The target is a CarD family transcriptional regulator from a Myxococcales bacterium, possibly just one domain of it.

Target sequence: MAVYPVQGVTEILGIETIEIAGMSSRFYVLRRLDSDDTIRVPVSNVERVGLRRLVTDEEIAEVMDVLTADKIAIEEPNWNRRYRRYVEKIQSGSLADVSQVLRDLHLTRSDKQLSYGERRVYEMAMELLVQEVSVAQSKTADEVRDSVEQILG

Starting nanobody, numbered sequentially along the chain: QVQLVETGGGLVQTGGSLRLSCKASGRTIFVIAMGWFRQAPGKERDFVAKIEFFLDDTTYADSVKGRFTISRDNASNMVYLLMNNLKPEDTAVYYCAANDIPYYNVNGRLVWAYWGQGTQVTVSS

The predicted pose of the binder on its target:
């Protein structure tokens, strides 16, 4: 299993060798778990596109610890600039960054009401976190979501 | 994984109006922008309008500015194109499009990953 940032969890189907102009290149063939879409990523580009392995239990514990933070990490009052920074963290491919976005949004409103845009960012970040942790721990999405929401408080 | 379905096309007289609708379904959680494109016979597909959901930012091609209005339903993944004061040169197949994951292009440009099958708009003189 591999994670392609913002594409979600993928299954590695294999490696294909493709000849282009007399040159052989190897590609990972990936399938998204939530669709039939197939993605081909050159083996030489793995680092550039952010392809990585699933998080371990140790990494999940660190990610869950981020959800308990008492301070907002992104201190940007302008919504347009703050939205762009949230999206940048989601695109980074780091579950710790995704969890930081979730925690920031939880702490941003004293009455815990989020604006429409903030709620969509929250839902995107939650979906990415839940999807990877559920596969890594062989749990249902609902079980993981409930645990995350309990930790957030 | 996202499906787009256009409705509302048809035949209309010069000066008339039509409203196109596009419904996005499937795994739409990452859809943050939708747009309209059109293609006349023998021509390239041209941009018409886009809306970015959370910034409420709309963009129009110069040829339709002031006549066309793109809008969305806040509660759904429905996007509309209201076309007023239609001209024969607006005759085309109109396609709805949506992004996949937000801004994954390395240049930060919106990438249109999903397309509908199109709806015909014909403006008669």
């Amino acid at each position: 299993m591999a994670v392609y940032p913002v594409q979600g969890v993928t299954e590695i189907l294999g490696i294909e060798t493709i000849e282009i102009a007399g040159m052989s290149s190897r590609f990972y063939v990936l399938r998204r778990l939530d669709s039939d879409d197939t993605i081909r990523v050159p083996v030489s580009n793995v680092e550039r596109v952010g392809l990585r392995r699933l998080v371990t239990d140790e990494e999940i514990a660190e990610v869950m610890d981020v959800l308990t933070a008492d301070k907002i990490a992104i201190e940007e009052p302008n919504w347009n600039r703050r939205y762009r920074r949230y999206v940048e963290k989601i695109q980074s491919g780091s579950l710790a960054d995704v969890s930081q976005v979730l925690r920031d949004l939880h702490l941003t409103r004293s009455d815990k009401q989020l604006s429409y845009g903030e709620r969509r960012v929250y839902e995107m970040a939650m979906e990415l976190l839940v999807q990877e942790v559920s596969v890594a721990q062989s749990k249902t999405a609902d079980e993981v979501r409930d645990s995350v929401e309990q930790i957030l408080g | 994984q996202v499906q787009l379905v256009e409705t509302g096309g048809g035949l209309v007289q010069t000066g008339g109006s039509l409203r196109l609708s596009c419904k996005a379904s499937g795994r739409t959680i990452f859809v943050i922008a939708m747009g309209w494109f059109r293609q006349a016979p023998g021509k390239e597909r041209d941009f018409v309008a886009k809306i970015e959901f959370f910034l409420d930012d709309t963009t129009y091609a110069d040829s339709v500015k002031g006549r066309f209005t793109i809008s969305r339903d806040n509660a759904s993944n429905m996007v509309y194109l209201l076309m007023n004061n239609l001209k024969p040169e607006d005759t085309a197949v109109y396609y709805c499009a949506a992004n996949d994951i937000p801004y994954y292009n390395v240049n930060g440009r919106l990438v249109w990953a999903y397309w509908g099958q199109g709806t015909q708009v014909t403006v008669s003189s």

Every structure and binding outcome here is a computed prediction, and none has been measured.

The starting nanobody is our first parent. Its CDR1 residue Arg27 forms salt bridges with the target's Asp34 and Glu127, while Thr28 grazes target Arg120. Would we regret ordering R27T with T28Q?

Prediction: Probably; binding gets far worse, and we keep the parent. No reliable pose emerges. Threonine cannot replace arginine's charge or reach, a plausible cause, although T28Q may contribute.

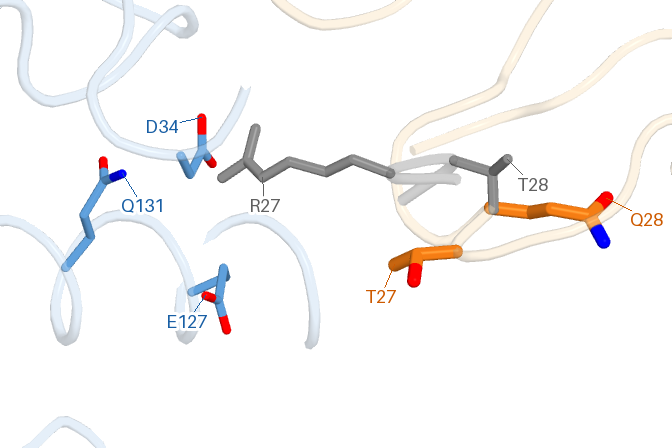
R27T and T28Q near target Asp34, Glu127 and Gln131, with old side chains gray, new ones orange and target residues blue. Only one of the repeated predictions is pictured each time, with dashes for its possible hydrogen bonds; the description keeps to bonds found in a majority of the models.

In CDR3, Asp100 brushes the target's Gln7, and Tyr104 brushes its Gln91. Do D100E and Y104R together improve, impair or maintain binding?

Prediction: They likely impair it. The mutant has no dependable pose, and such faint original contacts do not explain the loss.

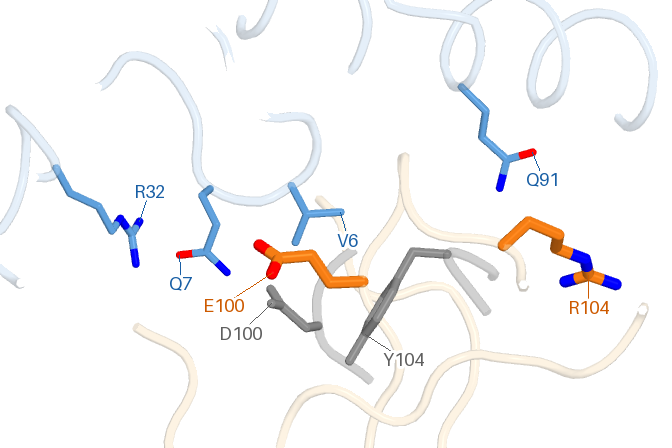
D100E and Y104R with target Val6, Gln7, Arg32 and Gln91.

The binder's Ile29 packs against target Glu123 and Met124 and makes a backbone hydrogen bond to Arg120. Its Leu55, in CDR2, rests on target Asn80 and Tyr83, and its Asp100 skims Gln7. Could I29T, L55I and D100Y cost it some grip?

Prediction: Yes, the grip loosens. Its placement becomes uncertain. Smaller, polar threonine may cover Met124 poorly, but we cannot separate the three mutations.

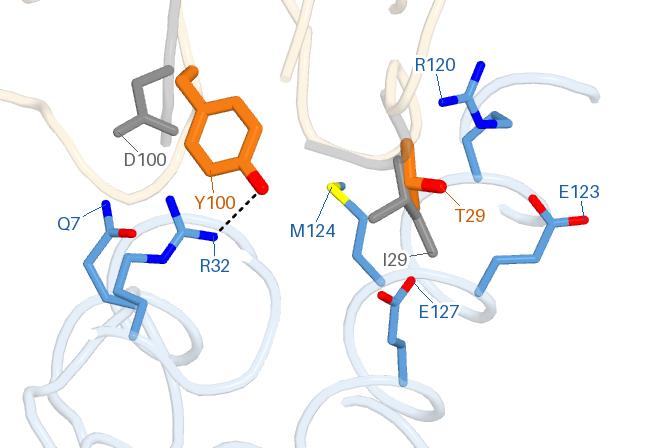
I29T and D100Y with target Gln7, Arg120, Glu123 and Met124.

Phe54 of CDR2 nestles among the target's Tyr83, Tyr116, Gly117 and Arg120, with a backbone hydrogen bond to Trp79. Is F54H going to bind worse?

Prediction: Yes, worse. No convincing complex forms in the model. Histidine keeps a flat ring, but a smaller, more polar one, which probably suits these aromatic surroundings less well.

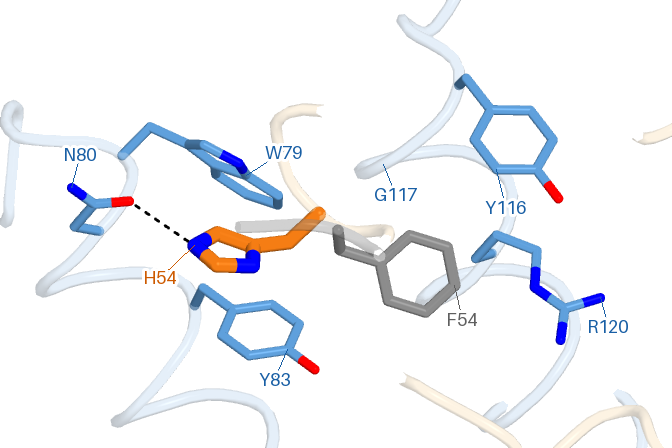
F54H with target Trp79, Tyr83, Tyr116 and Arg120.

Phe30 of CDR1 lies on the target's Met124 and Leu128, whereas Tyr103 of CDR3 has no lasting contact. Is F30D with Y103D an order we would regret?

Prediction: Probably; binding is far weaker. The pose is unresolved. Aspartate at 30 would put a charge against a greasy patch and beside the target's acidic Glu127. That looks costly, though Y103D could also matter.

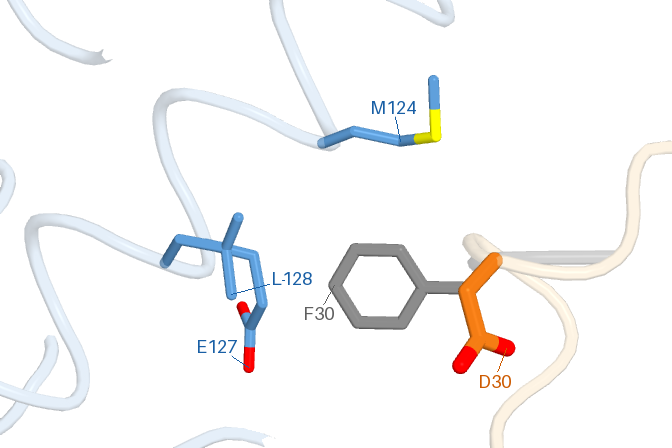
F30D, laid onto the parent's pose, with target Met124, Glu127 and Leu128.

The binder's Ile29 contacts target Glu123 and Met124, its Val31 grazes Arg120, and its Phe54 sits between Tyr83 and Tyr116. What is your estimate for I29F, V31I and F54N: better, worse or unchanged?

Prediction: Likely far worse. There is no trustworthy pose to inspect. Losing the ring at 54 would fit the histidine result, but the bulkier CDR1 residues may share the blame.

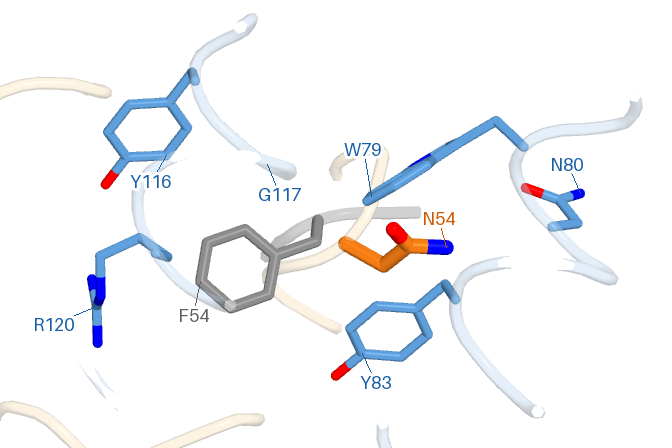
F54N, laid onto the parent's pose, with target Trp79, Tyr83, Tyr116 and Arg120.

Take Phe54 again, bounded by the target's Tyr83, Tyr116, Gly117 and Arg120. Could F54W loosen the nanobody's hold?

Prediction: Yes, the hold loosens. Again the model cannot place the binder with confidence. With both a larger and a smaller ring faring worse, this site seems to select for shape as well as aromatic character.

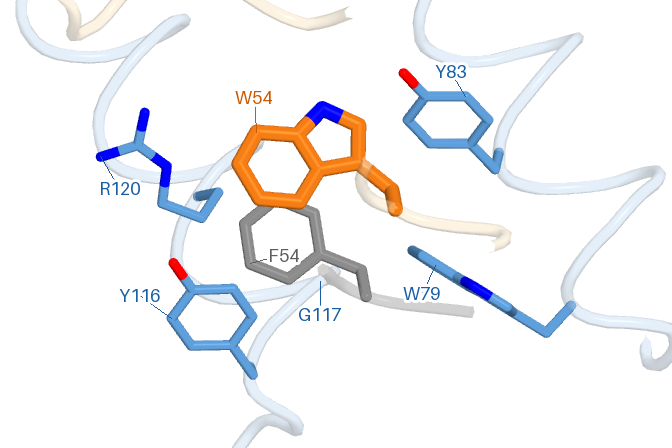
F54W with target Trp79, Tyr83, Tyr116 and Gly117.

In CDR3, Tyr104 only just reaches target Gln91, and Val106 touches nothing consistently. Will the Y104K, V106A mutant bind worse?

Prediction: No, better, and it becomes the parent. Neither new residue makes a steady contact, and framework Asn74 loses its backbone hydrogen bond to target Tyr116. The contacts do not account for the gain; a change in the loop's preferred shape is one possibility.

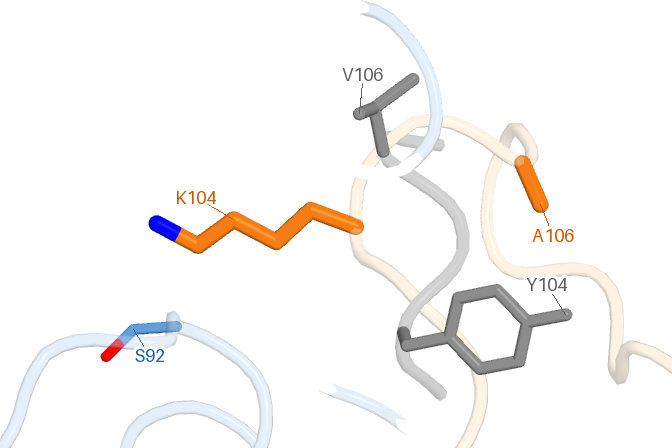
Y104K and V106A near target Ser92, with the old binder laid onto the new pose.

In this parent, Phe54 packs against the target's Tyr83, Tyr116 and Arg120. Would we be sorry to have ordered F54K?

Prediction: Probably; binding drops sharply. No credible pose remains. Lysine gives up the ring and brings positive charge toward the target's Arg120 and Arg84, so poorer packing and repulsion may combine.

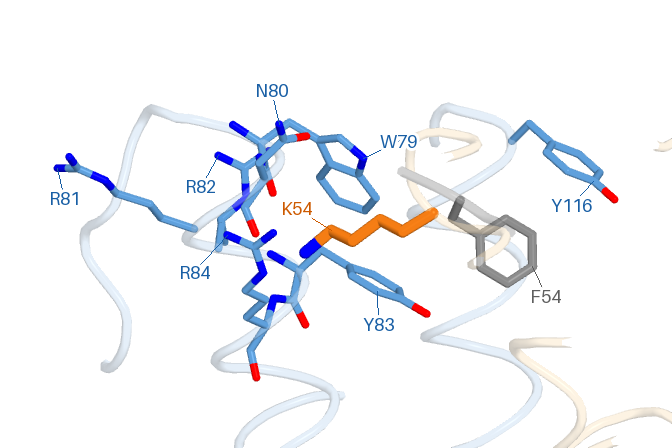
F54K, laid onto the parent's pose, with target Trp79, Tyr83, Arg84 and Tyr116.

Pro102 of CDR3 makes only glancing contact with target Gln91. Does P102R strengthen, weaken or preserve binding?

Prediction: It likely strengthens binding greatly, and we carry it forward. Arg102 packs on the target's Val6 and Leu128. The binder's Ile101 now reaches target Ile90 and its Ala106 reaches Arg48, although framework Arg72 comes close to the like-charged target Arg120. Arginine's new partners are hydrophobic, so its long stem, or release from proline's rigid backbone, may matter more than its charge.

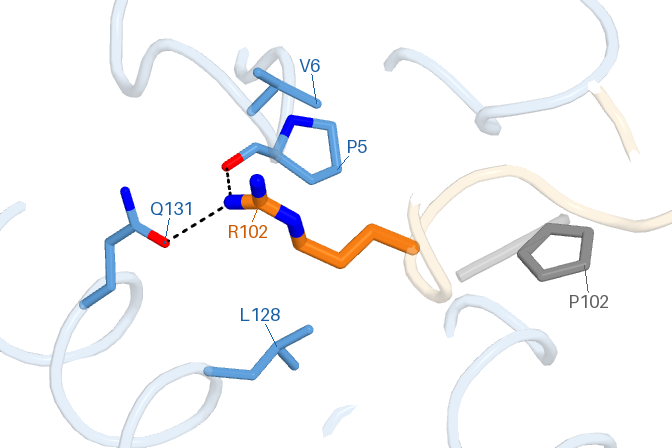
P102R with target Pro5, Val6, Leu128 and Gln131, the old binder laid onto the new pose.

Next door, Ile101 packs against target Val87, Ile90 and Met124 and has a backbone hydrogen bond to Gln91. Could I101Q cost the binder some grip?

Prediction: Yes, a great deal. Gln101 hydrogen-bonds to the backbone of target Ile90 and Gln91 and packs on Ile90, Met124 and Leu128, but the pose shifts. Binder Phe54 gains contacts, while Arg27 loses its salt bridge to target Glu127 and Ile29 leaves Glu123 and Glu127. The new hydrogen bonds apparently cannot pay for putting an amide in a hydrophobic site.

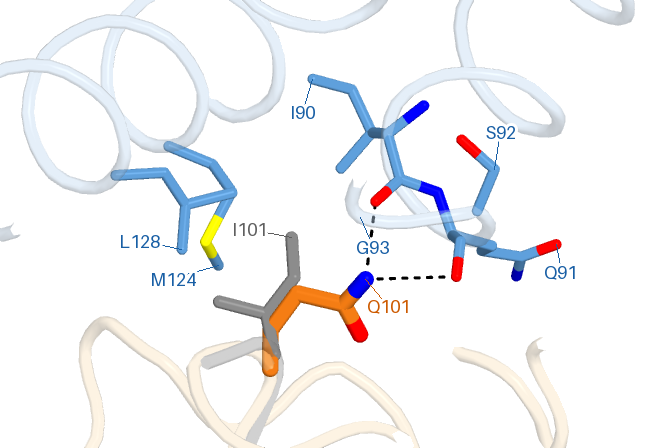
I101Q with target Ile90, Gln91, Met124 and Leu128, the old binder laid onto the new pose.

The parent's Asp100 now has no stable contact with the target. Is D100E alone going to bind worse?

Prediction: Yes, far worse. One added methylene leaves the binder without a reliable pose. Contacts offer no explanation, but aspartate may help shape CDR3 from within. Both earlier mutants that replaced it also lost predicted affinity.

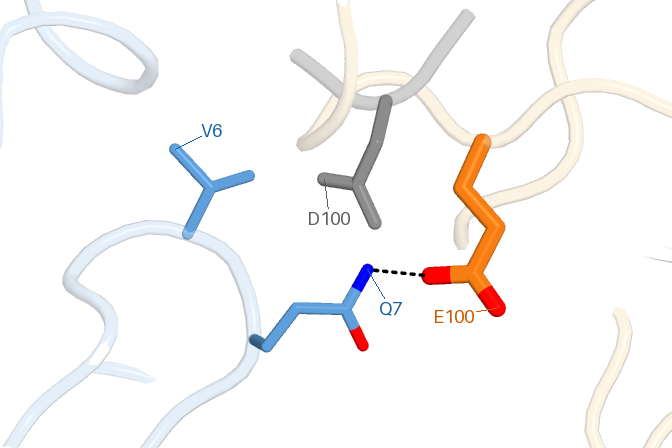
D100E with target Val6 and Gln7.

Ala33 in CDR1 makes no steady contact, Leu55 lies on target Asn80 and Tyr83, and Arg102 lies on target Val6 and Leu128. Would we regret ordering A33G, L55I and R102L together?

Prediction: No, binding improves, and this is our new parent. Gly33 stays off the target, while Ile55 adds contact with target Trp79. Leu102 packs on target Arg48 and Leu128, and binder Tyr103 also meets Arg48. Three backbone-to-backbone hydrogen bonds appear, joining binder Leu102, Lys104 and Ala106 to target Val49, Glu47 and Asn45, respectively. This strand-like pairing may outweigh the contacts lost, binder Tyr103 with Tyr4 and binder Ala106 with Arg48, but no single mutation can claim the credit.

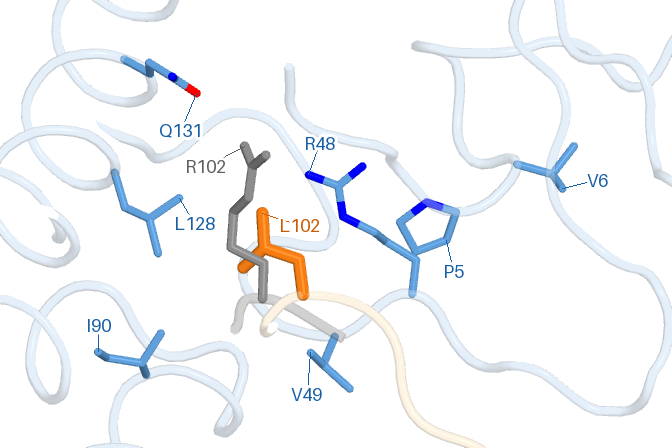
R102L with target Val6, Arg48, Val49 and Leu128.

Ile55 now sits against the target's Trp79, Asn80 and Tyr83. Does I55F improve, impair or maintain binding?

Prediction: It likely impairs binding severely. Phe55 touches the same residues, but the binder shifts. Its Ile29 and Val31 gain backbone hydrogen bonds to target Arg120, while its Phe54 loses the bond to Trp79, Ile29 leaves Glu127 and Ile32 leaves Met124. The ring may be too bulky to fit without displacing its neighbors.

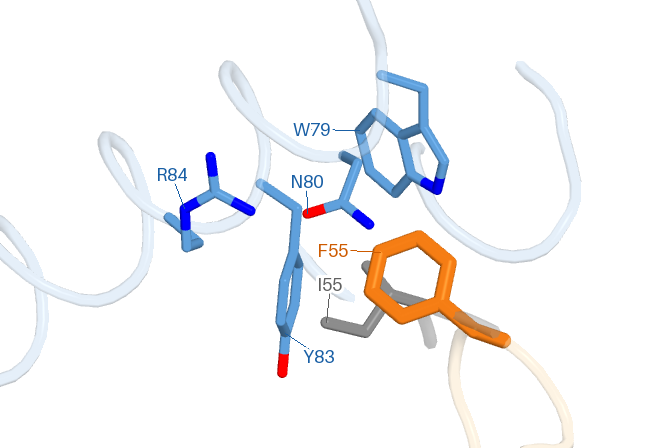
I55F with target Trp79, Asn80, Tyr83 and Arg84.

The binder's Phe30 covers target Met124, Glu127 and Leu128, and its Ile32 touches Met124. Its Leu102 packs on Arg48 and Leu128 and pairs with the Val49 backbone. Could F30W, I32T and L102I weaken the grip?

Prediction: Yes, it weakens markedly. Trp30 and Thr32 keep the same partners, but the pose moves and Ile102 packs only on target Gln7. Binder Ile101 also loses target Ile90. Branching next to the backbone may hinder the pairing at 102, though the other mutations could drive the shift.

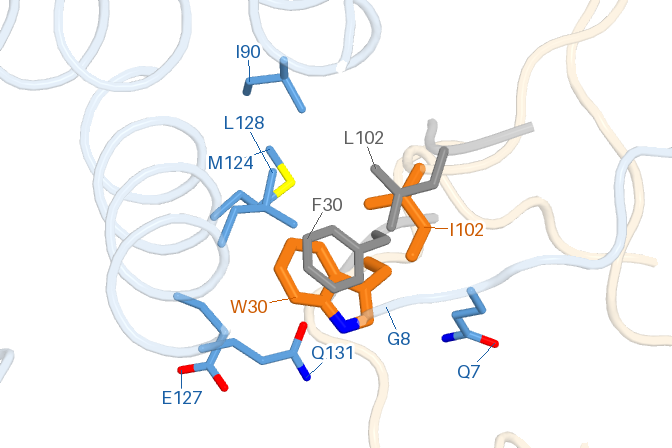
F30W and L102I with target Gln7, Met124, Glu127 and Leu128.

Ile29 rests on target Glu123, Met124 and Glu127, Ile32 touches target Met124, and Lys104 packs on target Val49 while pairing with the Glu47 backbone. Will I29R, I32T and K104N together bind worse?

Prediction: Yes, far worse. Arg29 forms salt bridges with both glutamates, and Thr32 still meets Met124. Yet the binder moves, Asn104 merely brushes target Val6, and Leu102 loses its bond to target Val49. Exposed salt bridges seem poor compensation for unpairing CDR3. This mutant shares I32T with the previous one, which makes it a suspect, though it is never tested alone.

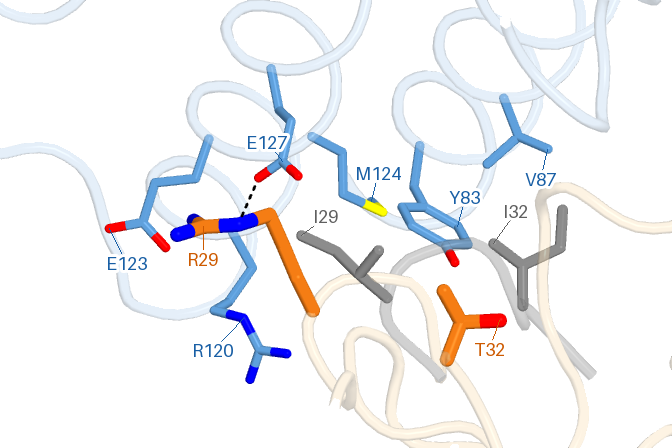
I29R and I32T with target Arg120, Glu123, Met124 and Glu127.

Leu102 contacts the target's Arg48, Val49 and Leu128, while CDR3's Asn105 skims target Asn45 and Val46. Is L102R with N105T an order to regret?

Prediction: Not really; binding is about the same, so the parent stays. In a shifted pose, Arg102 pairs with the target's Val6 backbone, keeps Leu128 and forms a salt bridge with Asp37, though close to the positive Arg32. Thr105 packs on target Met1, and Lys104 loses its bond to target Glu47. CDR3 seems to trade one arrangement for a comparable one.

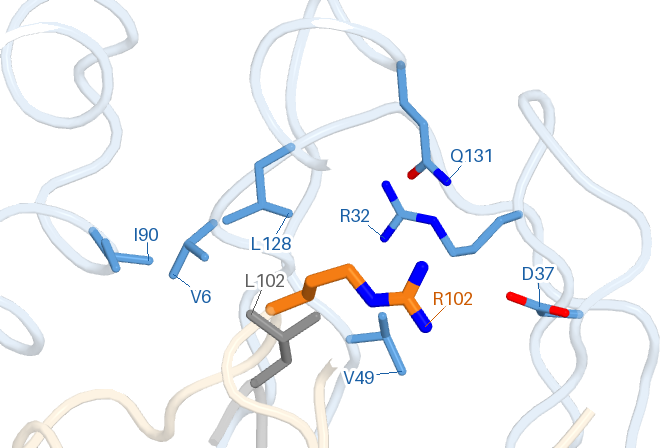
L102R with target Val6, Arg32, Asp37 and Leu128.

Phe54 occupies its site among target Tyr83, Tyr116, Gly117 and Arg120, and Tyr103 packs on target Val41, Val46 and Arg48. Do F54D and Y103F raise, lower or maintain affinity?

Prediction: They likely lower it. Asp54 gains a salt bridge to target Arg120 but loses Tyr116, and Phe103 packs only on target Asn45. As the pose shifts, binder Leu102 and Lys104 lose their backbone pairing. Either mutation could be responsible, although the result fits every other replacement of Phe54.

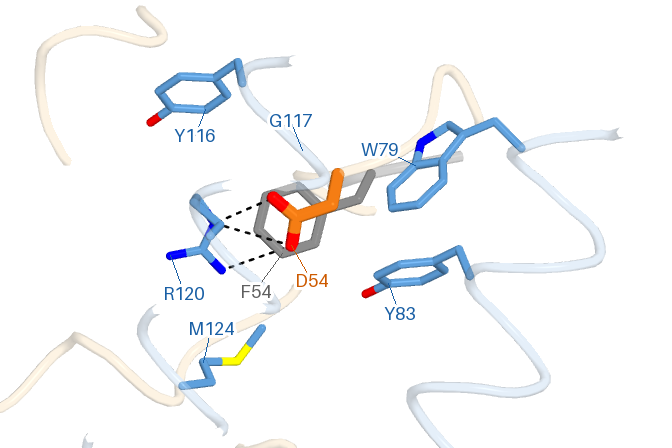
F54D with target Trp79, Tyr83, Tyr116 and Arg120.

The best design is therefore the mutant that introduced A33G, L55I and R102L. Relative to the start it carries A33G, L55I, P102L, Y104K and V106A, and it is predicted to bind far better, with a confidently modelled interface.

Final sequence: QVQLVETGGGLVQTGGSLRLSCKASGRTIFVIGMGWFRQAPGKERDFVAKIEFFIDDTTYADSVKGRFTISRDNASNMVYLLMNNLKPEDTAVYYCAANDILYKNANGRLVWAYWGQGTQVTVSS

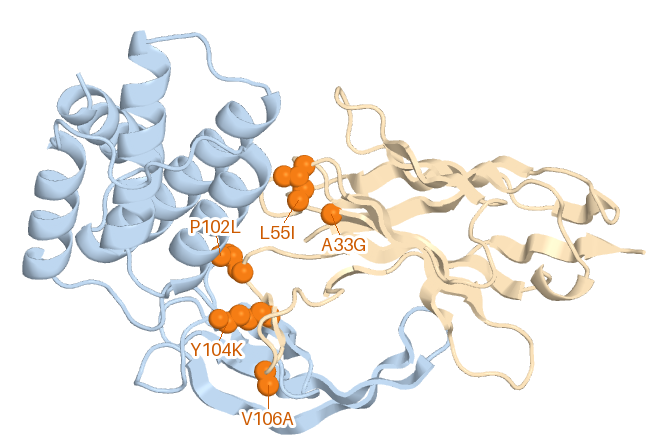
The whole final complex, with the target pale blue, the binder pale orange and side chains that differ from the start as orange spheres.

So what does this target want from a binder? On its helices, the predictions favor closely fitted hydrophobic side chains. The clearest cases are phenylalanine at binder position 54, between target Tyr83 and Tyr116, and isoleucine at 101, against target Val87, Ile90 and Met124. Position 55 suits an aliphatic residue beside target Trp79. Binder Ile29, Phe30 and Ile32 cover the area around target Met124, although they are only ever changed in combination with other mutations. Salt bridges complete the modelled interface, from binder Arg27 to target Glu127 and from binder Glu52 and Asp57 to target Arg84.

In CDR3, the predictions favor a loop that can pair its backbone with the target's Asn45 to Val49 stretch, with Tyr103 packed alongside and Lys104 and Ala106 taking part. Position 102 does well with leucine or arginine reaching target Leu128, and Asp100 is worth keeping despite its lack of steady contacts.

The predictions argue against proline at 102, extra bulk at 54 or 55, and polar or charged replacements for the hydrophobic anchors. Even when such a replacement adds a hydrogen bond or salt bridge, the mutant's predicted binding is weaker.